Editing a minibinder against a DUF4251 protein

The target is a DUF4251 domain-containing protein from Ferruginibacter.

Target sequence: MKAIKNLCPFLLFFSLIAFNLQVANAQKTKTAKTEIIKNLIDSQRYVFHAQYVMPANGSQRFLTSDYLVTVLKDSVISDLPFFGRAYSAPMNPTDGGIKFTSTNFWYKLENKKKGGWDIIIKPKDAPDVQQFALSVFENGNASLQVISINRQPISFNGYVEGIKKNKAD

Starting binder: SPNERELARLKAERRALFAAIIAAYERGPSPETEELLDELYDMMADVNFAISQAELRIEEEQQ

Every structure and every verdict on binding here is a computed prediction, and none has been measured.

We begin with Y25→F, which takes the hydroxyl off a first-helix tyrosine that rests against the target's Q60. Compared with the starting design, the prediction comes back equivalent, so we keep the start. The ring still meets Q60, while the binder's Y41 loses its hydrogen bond to that residue. The hydroxyl seems to add little here.

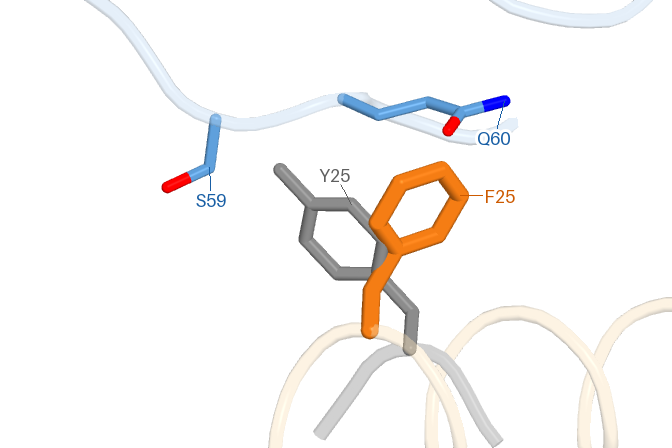
Y25→F beside target S59 and Q60, with the old side chain gray, the new one orange and target residues blue. Each close-up shows one of several predicted models, with close polar atoms joined by dashes; the description keeps to bonds found in a majority of the models.

Round two is S52→V, on the second helix, where the serine lies against the target's E161 and hydrogen-bonds to it. On this target, that is a probable large impairment. The variant finds no reliable docking position. Valine cannot donate that bond, and it likely crowds a carboxylate with methyl groups.

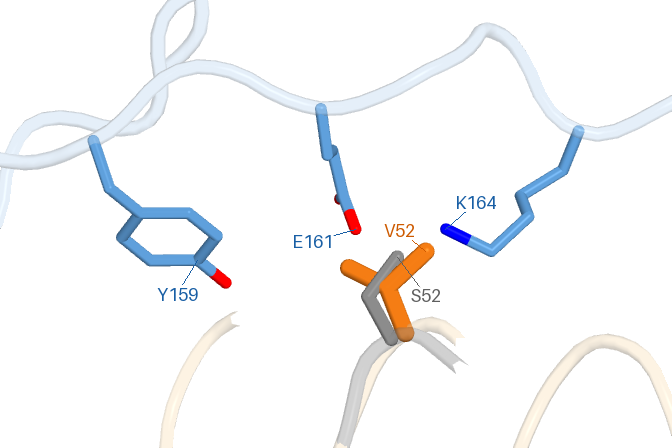
S52→V laid onto the earlier design's pose, with target Y159, E161 and K164.

Round three combines R27→A, D42→W and Q62→K. R27 has no lasting contact, while D42 and Q62 just graze the target's N139 and K167. Against the best design so far, these edits are predicted to leave a poorer binder. Its placement becomes uncertain, which such faint original contacts do not explain.

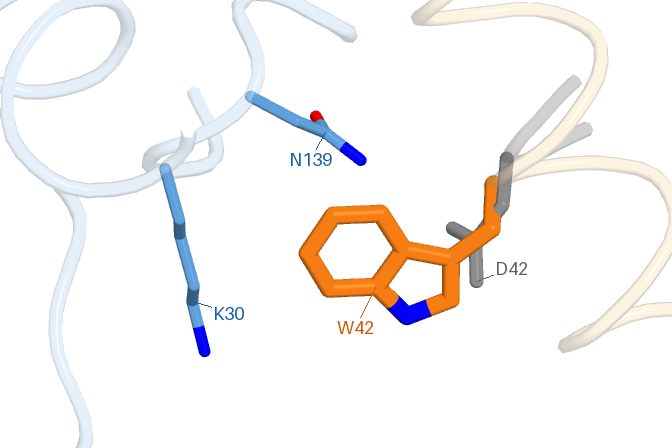
D42→W with target K30 and N139.

Round four brings F18→H, Y25→F and A45→G. On the first helix, F18 lies against the target's Q51, Y52 and F62, and Y25 against its Q60. On the second, A45 meets the target's N139. The prediction comes back far better, and this becomes the best design so far.

The binder shifts on the target. H18 stays against the target's Y52 and F62 and adds a hydrogen bond to Y52, while F25 now touches its Y52, Q60 and R61. G45 only brushes the surface. The binder's D42 and D46 gain hydrogen bonds to the target's N139, and Y41 trades a backbone bond with the target's N141 for contact with N157. Perhaps glycine lets the helix settle closer while histidine anchors it, but no single edit can take the credit.

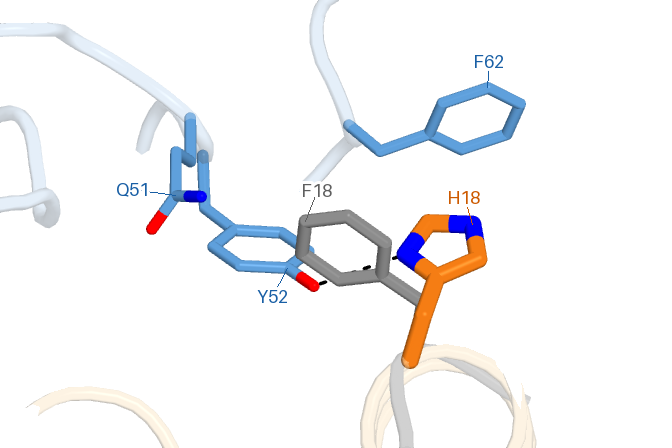
F18→H with target Q51, Y52 and F62.

Next is D46→Q. This second-helix aspartate forms a salt bridge with the target's K33 and a hydrogen bond with its N139. Here we have a probable large impairment, with no dependable pose. Glutamine can still hydrogen-bond, so the missing negative charge is the likely cause.

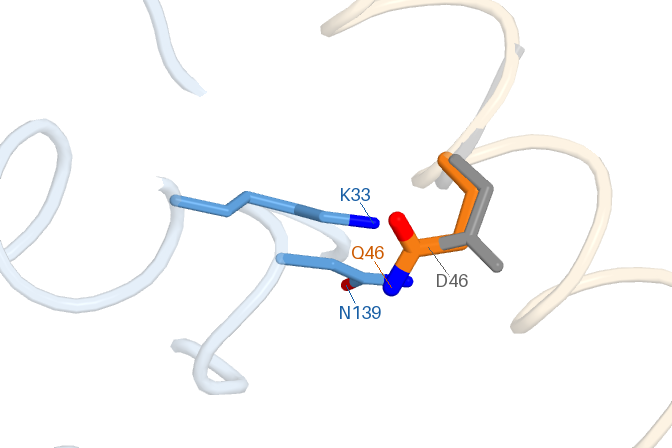
D46→Q laid onto the earlier design's pose, with target K33 and N139.

Round six, R14→Y, changes a first-helix arginine that only skims the target's Q51 and Y159. The edit is predicted to leave a much poorer binder than the best design so far. No clear binding position emerges. A rigid ring may fit badly where a flexible chain could bend away, though the contacts do not settle it.

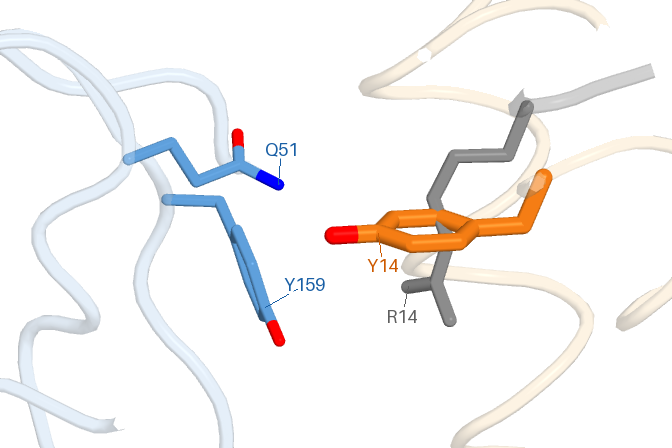
R14→Y with target Q51 and Y159.

Round seven makes F25→M, N48→D and E55→P. F25 rests on the target's Y52, Q60 and R61. N48 hydrogen-bonds to the target's Q51 and lies against Y159, and E55 forms a salt bridge with the target's K164. The computed result is far worse, and the pose is unresolved. Proline tends to break a helix, but the lost ring or the new charge could also contribute.

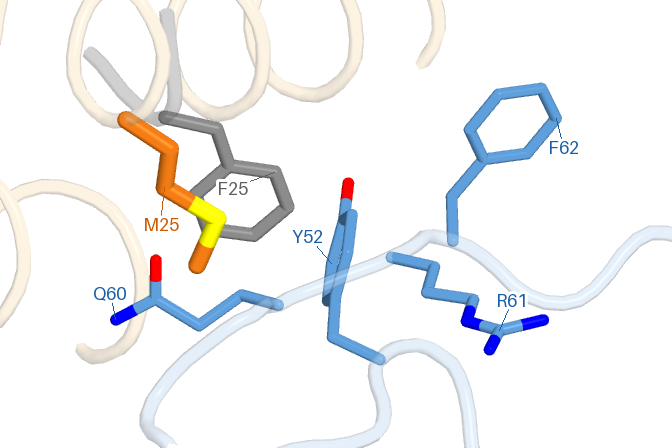
F25→M laid onto the earlier design's pose, with target Y52, Q60, R61 and F62.

Now we take I21→V, D42→F and D46→E. I21 touches the target's Y52, D42 and D46 both hydrogen-bond to its N139, and D46 also pairs with its K33. Together they are a probable wash, and we leave them behind. V21 still reaches Y52, and F42 leans on N139 while keeping a backbone bond to it. E46 preserves both the salt bridge and the hydrogen bond, suggesting that charge matters more than length here.

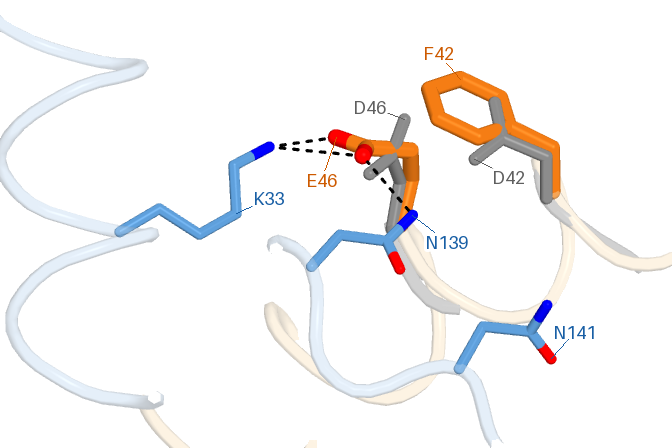
D46→E and D42→F with target K33, N139 and N141.

Round nine is Y41→Q, at a second-helix ring that sits against the target's Y52 and N157. Against the best design so far, it is predicted to leave a far weaker binder. Q41 makes only a backbone bond to the target's N141. The binder's F25 also loses the target's Y52, and D42 loses its bonds to N139. The ring apparently helps seat its neighbours too.

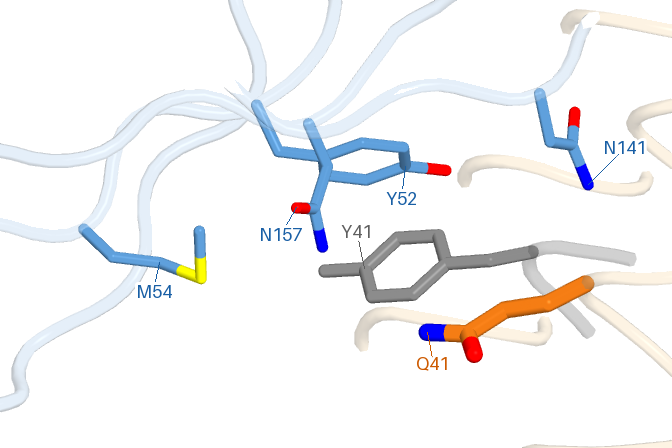
Y41→Q with target Y52, M54, N141 and N157.

Round ten, Y41→F, changes that same tyrosine against the target's Y52 and N157. The prediction comes back better, and we carry F41 forward in the best design so far. It keeps both contacts and adds the target's M54. A ring without a hydroxyl plausibly suits that nonpolar methionine.

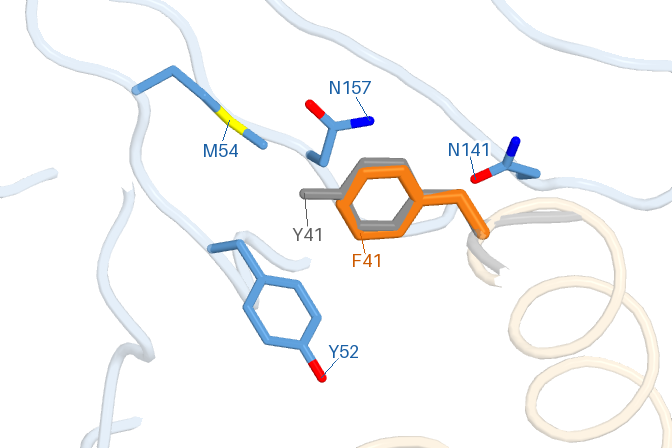
Y41→F with target Y52, M54, N141 and N157.

Then comes D42→N, where the aspartate bonds to the target's N139 through both backbone and side chain. It is a probable wash, and D42 stays. Asparagine makes the same bonds, so the charge looks dispensable at this position.

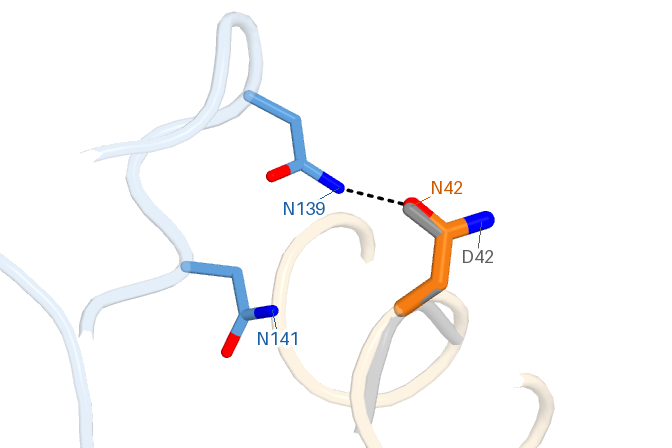
D42→N with target N139 and N141.

Round twelve tries D38→Y, A50→D and Q62→N, at positions with no consistent target contact. Predicted binding is essentially unchanged, so none is kept. Y38 reaches the target's F137, while the other two stay clear. An added contact need not bring a gain.

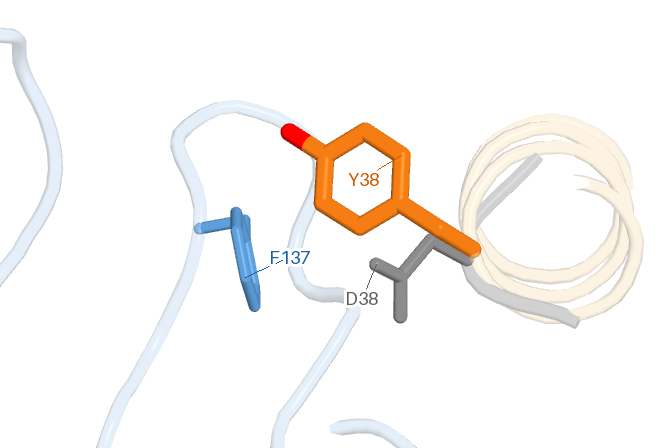
D38→Y with target F137.

Next, I22→M changes a first-helix residue that lightly brushes the target's Y52 and F62. The computed result is equivalent, and I22 stays. Methionine makes the same glancing contacts, as we might expect at the rim of an interface.

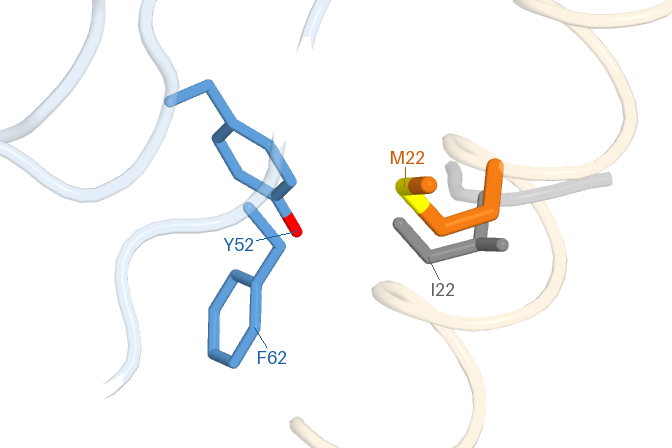
I22→M with target Y52 and F62.

Round fourteen is D46→S, at the aspartate that holds the target's K33 and N139. This is a probable large impairment, and the binder has no settled position. Serine and glutamine differ in size but both lack charge, which again points to the salt bridge.

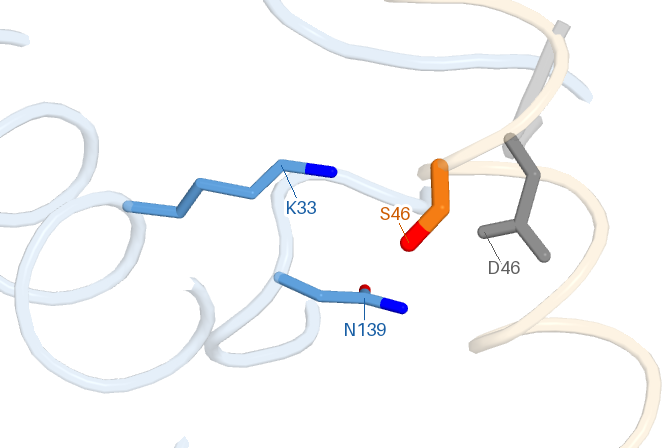
D46→S with target K33 and N139.

Round fifteen repeats S52→V on the current design, where serine still hydrogen-bonds to the target's E161. It is predicted to leave a much poorer binder. Again there is no reliable pose, so the changes elsewhere do not seem to make up for losing this small polar side chain.

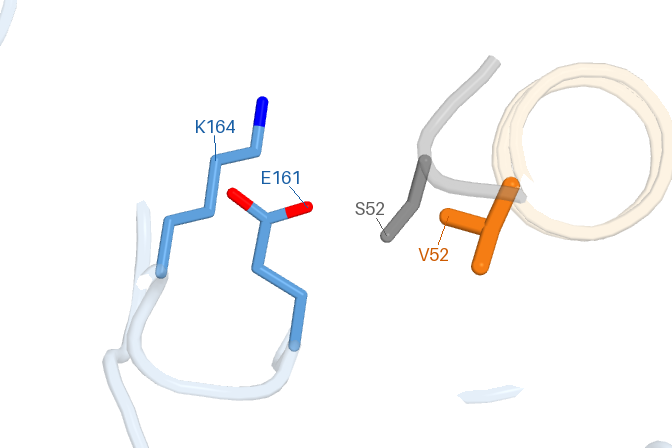
S52→V with target E161 and K164.

Round sixteen combines A54→V, E55→K and Q62→N. Only E55 engages the target, pairing with its K164 while sitting near the like charge of its E161. The prediction comes back equivalent, and the best design so far stands. K55 merely grazes K164, and the others remain out of contact. Losing an attraction and a repulsion together may roughly cancel.

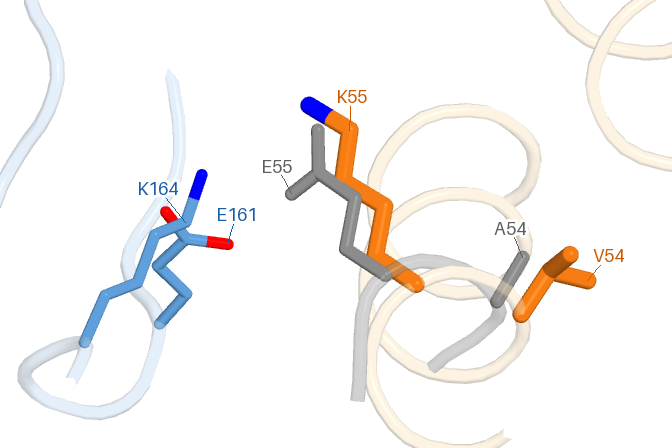
E55→K and A54→V with target E161 and K164.

Now we have D42→E, D46→E and F49→M. The aspartates bond to the target's N139, D46 also holds its K33, and F49 lies across K33, I36 and I37 on a target helix. The set is a probable large impairment, with no trustworthy pose. Since E46 was tolerated earlier, suspicion falls on the lost ring or on two longer acids close together, but neither is tested alone.

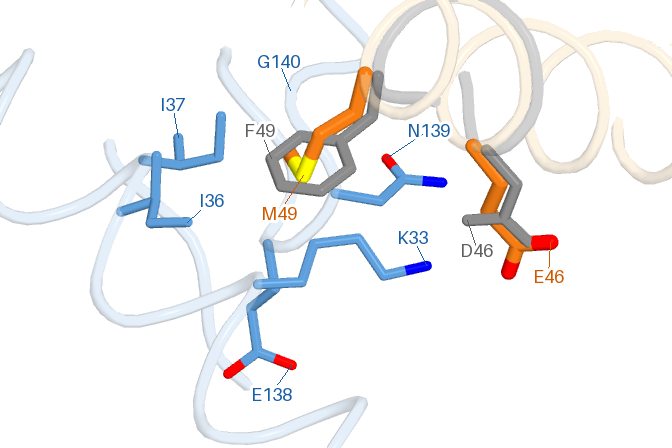
F49→M and D46→E laid onto the earlier design's pose, with target K33, I36, I37, E138, N139 and G140.

Round eighteen makes F25→M, D42→L and E55→Y. F25 now rests on the target's Y52, M54 and Q60, while D42 bonds to its N139 and E55 pairs with its K164. These edits are predicted to leave a poorer binder than the best design so far. M25 misses the target's M54, L42 swaps a side-chain bond for contact with the target's F137 and N141, and Y55 loses the salt bridge. Positions 42 and 55 have tolerated change before, so the lost ring is a plausible cause.

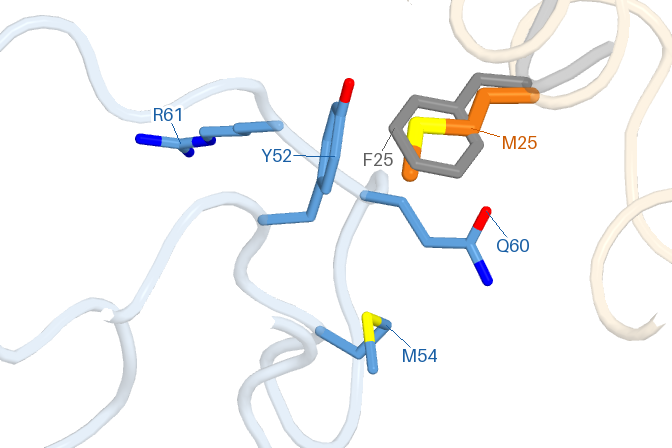
F25→M with target Y52, M54, Q60 and R61.

Round nineteen is F25→Y, F41→L and D42→I. Both rings touch the target's Y52 and M54, with F25 also on Q60 and F41 on N157, and D42 bonds to the target's N139. The computed result is far worse. Y25 keeps only Q60, L41 keeps only Y52, and I42 hardly reaches N139. The shared packing around M54 is gone, which may explain the drop, though we cannot separate the edits.

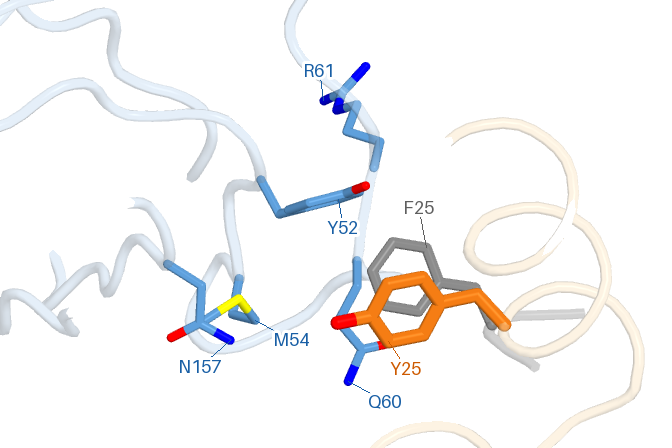
F25→Y with target Y52, M54, Q60, R61 and N157.

The best design overall comes from round ten and carries F18→H, Y25→F, Y41→F and A45→G. It is predicted to bind far better than the start, with a confidently modelled interface.

Final binder: SPNERELARLKAERRALHAAIIAAFERGPSPETEELLDELFDMMGDVNFAISQAELRIEEEQQ

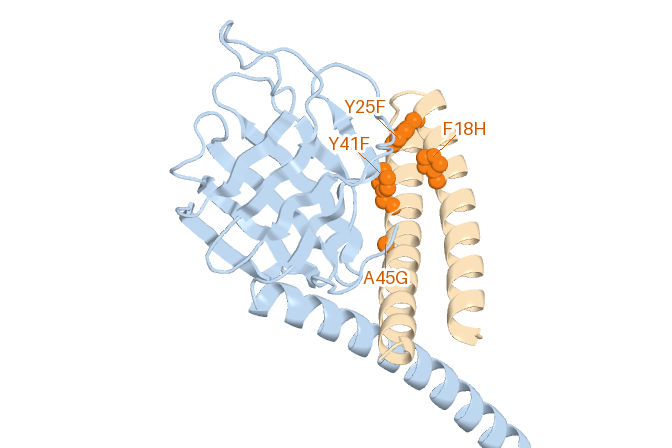
The final complex, with the target pale blue, the binder pale orange and side chains that differ from the start as orange spheres.

So what does this target want? The predictions favor gathering the binder's H18, I21, F25 and F41 around the target's Y52. At 41, phenylalanine does better than tyrosine and reaches the target's M54. H18, F25 and G45 are favored as a set.

Along the second helix, they favor an acid at 46 for the target's K33 and a small hydrogen-bond donor at 52 for its E161. N48 against the target's Q51 and Y159, and F49 against its K33, I36 and I37, look worth keeping, though they were changed only alongside other edits. Positions 22, 42 and 55 allow some freedom. The predictions argue against a neutral residue at 46, valine at 52, glutamine at 41 and tyrosine at 14 and, less certainly, against proline within the helix or giving up the rings at 25 and 49.